The starting design is an antibody Fv modelled against an esterase from the Sulfolobaceae. All structures and binding effects described here are predictions from computer-built interfaces, not measurements.

Target sequence: MMEEDFNNLLYKNEALFRFMGIKFTKVEKGYAEVTLDYKEELTRIGGMLHGAIIFASMDYAGSYAVKSLGVKDAFTIQFNILFMKQMKEQPFKFVARVIRHTRKYAYVEIEAYSKGELSAKGSGVWHIINDKE

Starting design: VH: EVQLVQSGRGLVRPGGSLRLSCAASGFTLGSYAMSWVRQGPGMGLEWVSTIFRRTGRAYYVDSVKGRFTISRDNSKDTLFLHMTSLRAEDTAVYYCAKMAVDPYPNRYSDSWGQGTLVTVSS VL: DIVMTQSPSTLSASVGDRVTITCRASQSIYDELAWYQQKPGKAPKLLMYKASELHTGVPSRFSGSGSGTEFTLTISSLQTDDFATYYCQKTSGPPYTFGPGTKVEIK

Predicted complex (target, then binder):
């Protein structure tokens, strides 16, 4: 339900989302799962996903994990990624969890998987925008 | 003119091996993703495999993983499907297809070979 | 994996009829769908891509619509050349799964 609403909104409004072929597969309060299909345009020389694509996928997952808390909007302030293994084989899955949040900030951890194997780990801080101020 | 000309029919026993070929003309084969699609007797189309142009990455339908290998020889503009451990359910007409380049990374098949009948029977 | 279905499996129609064929995906594929026409003993031929974009050289009586999980192919006025089997295909990434087909027959 929430994931279907996010997918429709983003596909309609964000060319990057459409180009990447990202799909939210599960969204709960403070949690999001994202997948993408293999597309040659998303790979670097050597056939693995570009680091930028891995970042963008994690950022989508993290941002909408934060938005699933019911906030008006959220913006990435800081993000750190450790690339541990090349991401060559489907399925590509990105899992974001809000670990802690205040009224203004959320700390999120994100894991990336290739063929079920943990391949990258990220963490970051989002600025939360609430309309009631 | 874009053309894909496939190898002739094959008859193979279960457990046997066969290599299909598909010769391209009118375009540079290595510049496009290429697919094999099969159609069993009285059945619909089933995607079998795709090889991507830039990476050479190949993907397969689950039922053929570990048994079939898609490859190409760009110097001869020829696509191949190497089939091993063949089963009766692999009996089909096998088509090769050229996949179009699209601004979205969308892969649809805009040119097709004539088909090659592969019969797997004892 | 995303399952593709089509309805009806067989359709009987007369020349001049308006024909509508439905394709469904088990999960959203956005607009990443192609339509193909196949006549007996022949290779398939591309009709449409991105759900609604007509392939070069395909007659304008063919049109497509839909997004997400439900798609239609429409032939506005059926011609004798249009009696064939029609397949949809998910084109977003591997697996590039086909629907089971819809056969359009003479009534």
């Amino acid at each position: 339900m929430m994931e279907e609403d996010f997918n429709n909104l983003l596909y309609k409004n964000e060319a990057l989302f459409r180009f990447m072929g990202i799909k939210f597969t599960k969204v709960e309060k403070g949690y999001a799962e994202v997948t993408l299909d293999y597309k040659e345009e998303l790979t670097r020389i050597g056939g693995m996903l570009h680091g930028a694509i891995i970042f963008a996928s994690m950022d989508y997952a993290g941002s909408y994990a934060v938005k699933s808390l019911g906030v008006k909007d959220a913006f990435t302030i800081q993000f750190n990624i450790l690339f541990m293994k090349q991401m060559k084989e489907q399925p590509f899955k990105f899992v974001a969890r809000v670990i802690r949040h205040t009224r203004k900030y959320a700390y999120v951890e994100i894991e990336a998987y290739s063929k079920g194997e943990l391949s990258a780990k990220g963490s970051g801080v989002w600025h939360i925008i609430n309309d009631k101020e | 003119e874009v053309q894909l000309v496939q190898s002739g029919r094959g008859l193979v026993r279960p457990g046997g091996s066969l290599r299909l070929s598909c010769a391209a003309s009118g375009f540079t084969l290595g510049s496009y993703a290429m697919s094999w699609v099969r159609q069993g007797p009285g059945m619909g189309l089933e995607w079998v495999s795709t090889i991507f142009r830039r990476t050479g990455r190949a993907y397969y339908v689950d039922s053929v993983k570990g048994r079939f290998t898609i490859s190409r020889d760009n110097s001869k503009d020829t696509l191949f499907l190497h089939m091993t451990s063949l089963r009766a359910e692999d009996t089909a007409v096998y088509y090769c297809a050229k996949m179009a380049v699209d601004p979205y990374p969308n892969r649809y098949s805009d040119s097709w070979g004539q088909g090659t009948l592969v019969t797997v029977s004892s | 994996d995303i399952v593709m279905t089509q309805s009806p499996s067989t359709l009987s129609a007369s020349v001049g009829d308006r024909v509508t064929i439905t394709c469904r995906a088990s999960q959203s594929i956005y607009d990443e769908l192609a339509w193909y026409q196949q006549k007996p003993g022949k290779a398939p031929k591309l009709l449409m891509y991105k759900a609604s974009e007509l392939h070069t050289g395909v007659p304008s009586r063919f049109s497509g619509s839909g997004s997400g999980t439900e798609f239609t192919l429409t032939i506005s006025s059926l011609q004798t050349d249009d009696f064939a089997t029609y397949y949809c295909q998910k084109t977003s990434g591997p697996p590039y799964t086909f629907g089971p087909g819809t056969k359009v027959e003479i009534k």

Heavy and light chain residues carry the prefixes H: and L:, numbered sequentially along each chain, and target residues have no prefix. The Fv straddles the target's Asp37 to Glu41 stretch. CDR-H2 lies against Tyr38 and Glu40, CDR-H3 against Lys39 and Glu41, and CDR-L3 along Asp37 to Lys39. CDR-L1 reaches a helical patch formed by Asn7, Tyr11 and Phe17.

## Design 1: light position 31

Mutating L:Asp31 to Asn gives a predicted loss. The aspartate hydrogen-bonds to Tyr11 and packs against it, whereas the variant has no reliable pose. Since the two side chains are similar in size, the carboxylate may be the better acceptor for the tyrosine hydroxyl.

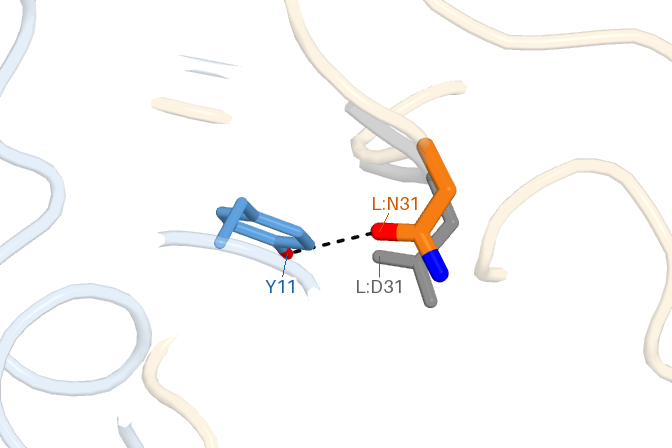
L:Asp31 to Asn beside Tyr11, with the old side chain gray, the new one orange and target residues blue. In every panel, a dashed line is a polar contact in that particular model; the discussion ignores those that don't recur across predictions.

## Design 2: light positions 30 and 92

With L:Tyr30 to Trp and L:Ser92 to His, the design ranks worse. The tyrosine rests on Asn7, Tyr11 and Phe17 and hydrogen-bonds to the Ile22 backbone, while the serine bonds to Asp37 and Lys39. Either larger replacement could crowd its site, but the variant's placement is uncertain and the two effects cannot be separated.

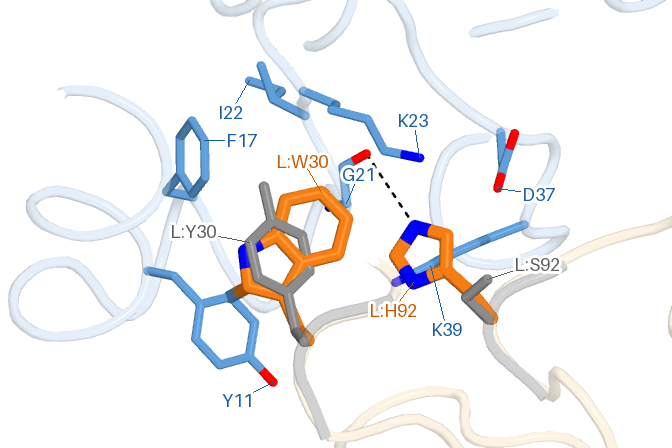
L:Tyr30 to Trp and L:Ser92 to His, with Tyr11, Phe17, Ile22, Asp37 and Lys39.

## Design 3: light positions 31 and 32

Combining L:Asp31 to Leu with L:Glu32 to Thr weakens the modelled interaction. No dependable pose emerges. The mutations remove both the hydrogen-bond partner of Tyr11 and the salt-bridge partner of Lys39, and either could account for the result.

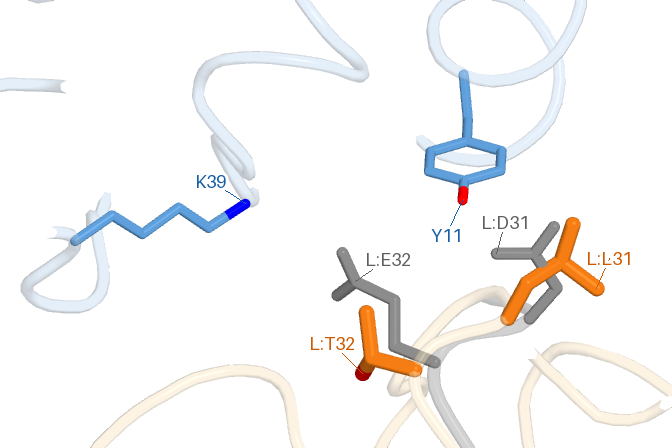
L:Asp31 to Leu and L:Glu32 to Thr near Tyr11 and Lys39.

## Design 4: heavy position 52

H:Phe52 to Lys ranks worse. The phenyl ring packs against Tyr38 and Glu40, and the lysine variant cannot be placed with confidence. A flat surface probably matters more here than a positive charge near the glutamate.

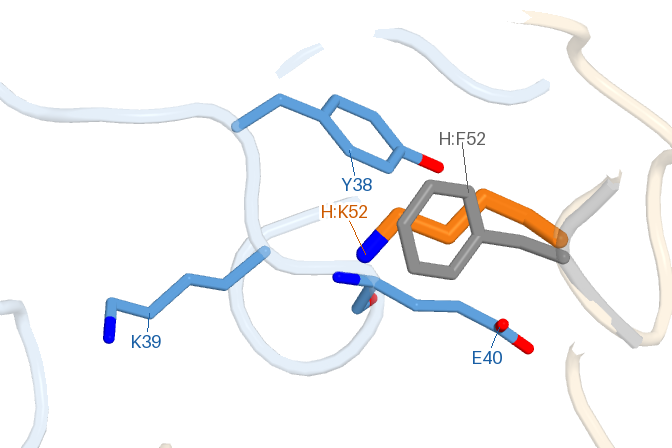
H:Phe52 to Lys, laid onto the earlier design's pose, with Tyr38, Lys39 and Glu40.

## Design 5: light position 92

A predicted loss follows L:Ser92 to Glu. Serine hydrogen-bonds to Asp37, so glutamate would bring a longer, negative side chain toward an acid. Repulsion or crowding is plausible, though there is no trustworthy pose to show either.

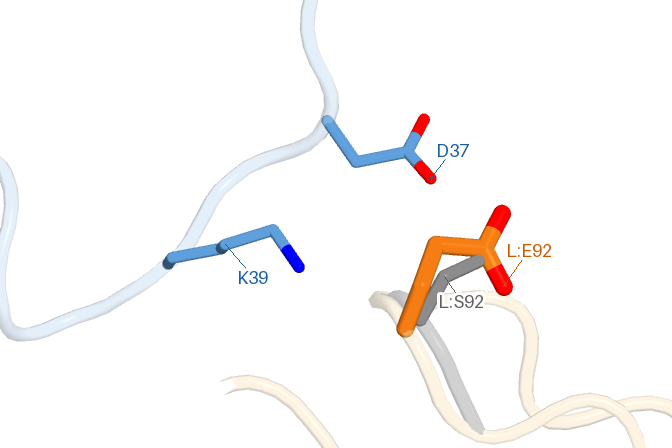
L:Ser92 to Glu, laid onto the earlier design's pose, beside Asp37 and Lys39.

## Design 6: light position 93

The modelled interaction gets weaker with L:Gly93 to Lys, and the pose becomes uncertain. Glycine only grazes Asp37 and Tyr38, so its contacts explain little. The loop may need its small size or backbone freedom.

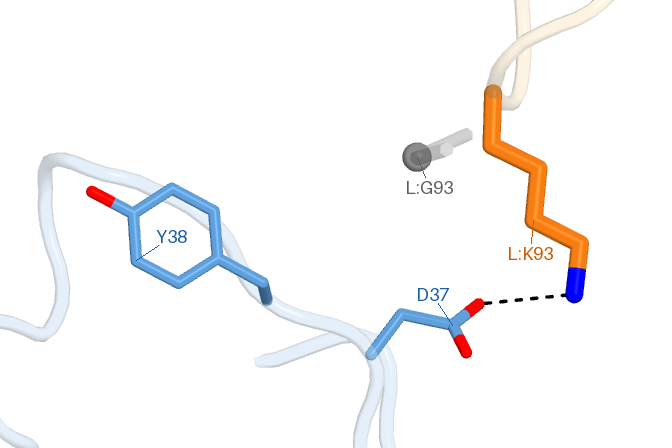
L:Gly93 to Lys next to Asp37 and Tyr38.

## Design 7: heavy position 53

Changing H:Arg53 to Tyr ranks worse and leaves the binding mode unresolved. Arginine bonds to Glu40 through its backbone, which tyrosine could in principle do too. The cost may instead come from losing positive charge beside an acidic patch.

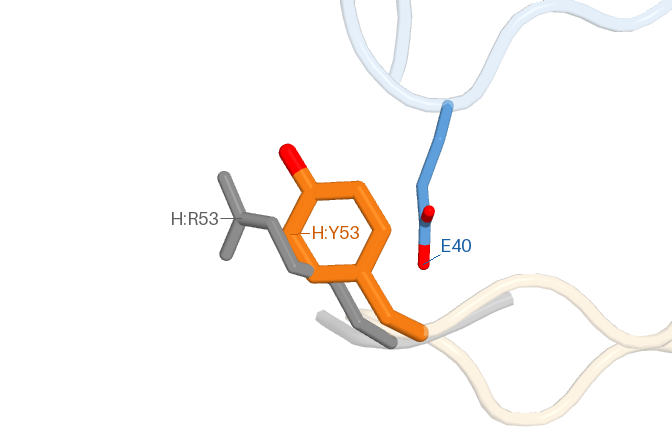
H:Arg53 to Tyr beside Glu40.

## Design 8: heavy position 54

H:Arg54 to Thr brings a predicted loss. Arginine packs along Glu40 and hydrogen-bonds to both Glu40 and Thr43. The variant lacks a convincing pose, perhaps because threonine is too short to cover this surface.

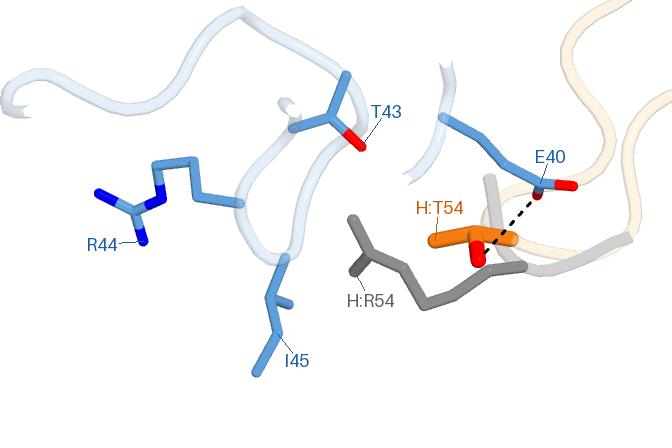
H:Arg54 to Thr, with Glu40, Thr43, Arg44 and Ile45.

## Design 9: heavy position 107 and light position 92

Together, H:Arg107 to Tyr and L:Ser92 to Gly give a large predicted gain, and this design replaces the start as the current lead. Tyrosine exchanges the salt bridge with Glu41 for a hydrogen bond. Glycine gives up the bond to Asp37 but keeps the backbone bond to Lys39.

Elsewhere, the L:Gln27 bond to Lys23 and the L:Lys90 salt bridge with Asp37 disappear, and L:Glu32 comes close to the like-charged Asp37. These contacts do not explain the gain. A better steric fit might, but neither mutation can be credited alone.

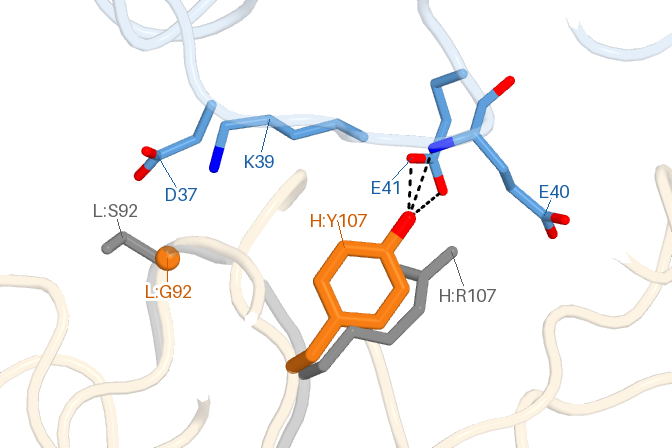
H:Arg107 to Tyr and L:Ser92 to Gly, with Asp37, Lys39, Glu40 and Glu41.

## Design 10: heavy positions 52 and 57

Pairing H:Phe52 to His with H:Arg57 to Trp ranks far worse than the current lead. Both original residues pack on Tyr38, and the arginine also lies against Lys88 and bonds to its backbone. A more polar ring at 52 or extra bulk at 57 could disturb this area, but no reliable pose is available to distinguish them.

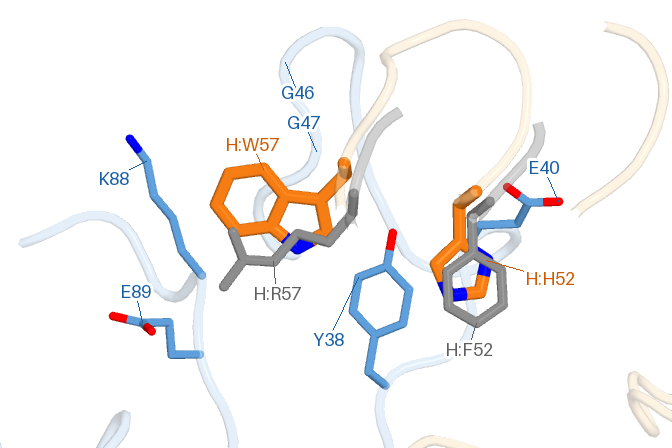
H:Phe52 to His and H:Arg57 to Trp, with Tyr38, Glu40, Lys88 and Glu89.

## Design 11: heavy position 57

H:Arg57 to Pro strengthens the modelled interaction and is carried forward. Proline packs on Lys88 and Glu89, without arginine's Tyr38 contact or hydrogen bond. H:Thr55 gains a backbone-to-backbone bond with Gly47, H:Arg53 packs on Glu40, and H:Tyr104 bonds to the Phe19 backbone. Meanwhile, H:Arg54 loses its bond to Thr43 and H:Pro105 leaves Phe19. The compact, rigid proline may help CDR-H2 settle against the target.

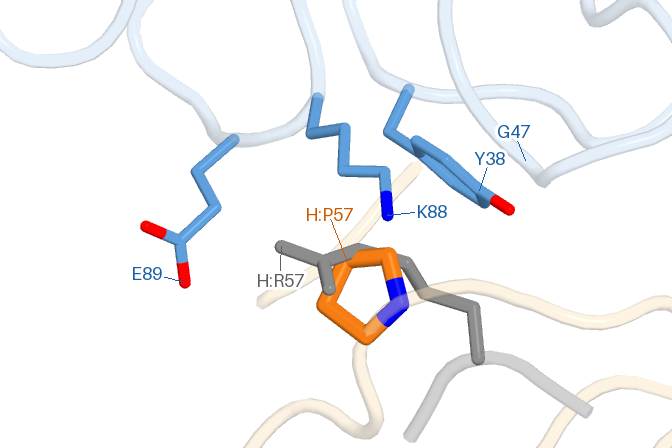
H:Arg57 to Pro among Tyr38, Gly47, Lys88 and Glu89.

## Design 12: heavy position 107 and light position 28

H:Tyr107 to Phe with L:Ser28 to Ala leaves the ranking essentially unchanged, so the current lead stays. Phenylalanine loses the bond to Glu41 and packs on Lys39 and Glu40 instead, while alanine preserves the backbone bond to Lys23. L:Tyr30 gains packing as H:Tyr104 loses contacts. Neither removed hydroxyl appears essential, although opposing effects could cancel.

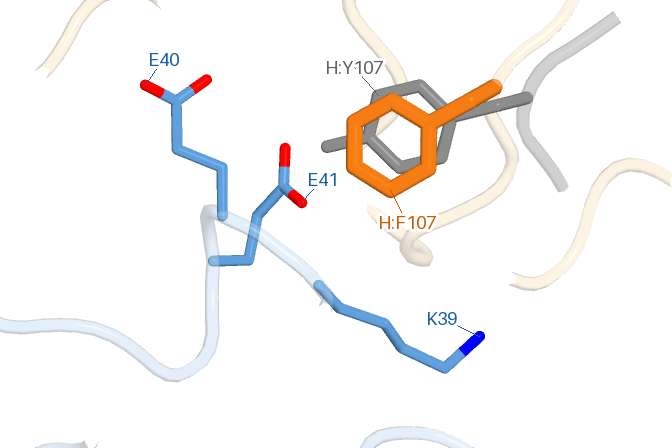
H:Tyr107 to Phe, with Lys39, Glu40 and Glu41.

## Design 13: heavy position 54

H:Arg54 to Tyr ranks about level with the current lead and is not retained. The ring packs on Glu40, Ile45 and Gly46, but arginine's hydrogen bonds are gone, as is the H:Thr55 bond to Gly47. CDR-H3 contacts also shift. Given the earlier loss with threonine, this position may need reach more than charge.

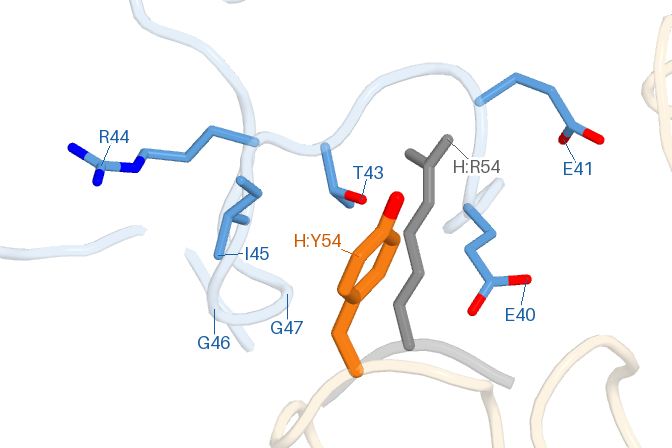
H:Arg54 to Tyr, with Glu40, Thr43, Ile45 and Gly46.

## Design 14: light position 28

L:Ser28 to Gln yields a predicted gain and becomes the current lead. In place of serine's backbone bond to Lys23, glutamine packs on that lysine and hydrogen-bonds to Glu4. The L:Lys90 salt bridge with Asp37 also returns. The longer polar side chain seems to extend the interface to a residue that serine does not reach.

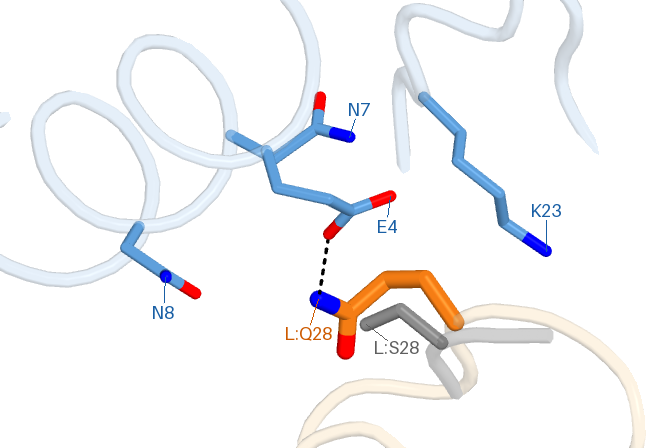
L:Ser28 to Gln, with Glu4, Asn7, Asn8 and Lys23.

## The final design

Design 14 is the best overall, with a confidently modelled interface and a large predicted gain over the start. It carries H:Arg57 to Pro, H:Arg107 to Tyr, L:Ser28 to Gln and L:Ser92 to Gly.

Final design: VH: EVQLVQSGRGLVRPGGSLRLSCAASGFTLGSYAMSWVRQGPGMGLEWVSTIFRRTGPAYYVDSVKGRFTISRDNSKDTLFLHMTSLRAEDTAVYYCAKMAVDPYPNYYSDSWGQGTLVTVSS VL: DIVMTQSPSTLSASVGDRVTITCRASQQIYDELAWYQQKPGKAPKLLMYKASELHTGVPSRFSGSGSGTEFTLTISSLQTDDFATYYCQKTGGPPYTFGPGTKVEIK

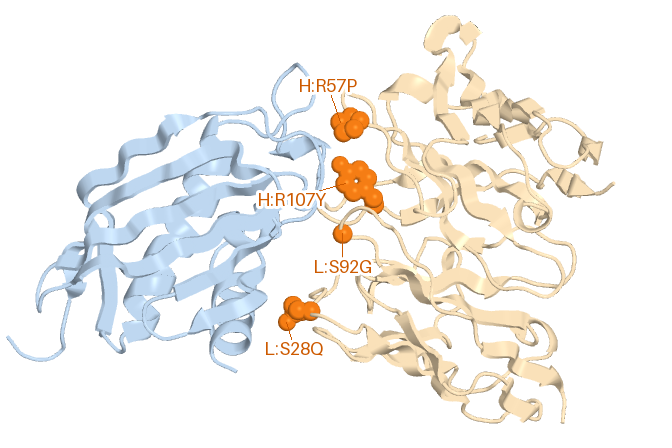
The whole final complex, with the target pale blue, the binder pale orange and side chains that differ from the start as orange spheres.

Around the target's central stretch, the predictions favor H:Phe52 against Tyr38 and Glu40, and H:Arg53, which now forms salt bridges with Glu40 and Glu41. They also favor a large side chain at H:54 and proline at H:57. An aromatic ring at H:107 works well alongside glycine at L:92, though their contributions remain unseparated.

On the light chain side, the favored pattern is glutamine at L:28 reaching Glu4, tyrosine at L:30 on the helical patch, and aspartate at L:31 facing Tyr11. L:Glu32 and L:Lys90 complement Lys39 and Asp37. The predictions argue against long, charged side chains at L:92 and L:93, lysine at H:52, a short residue at H:54, and neutral replacements for H:Arg53 or L:Asp31.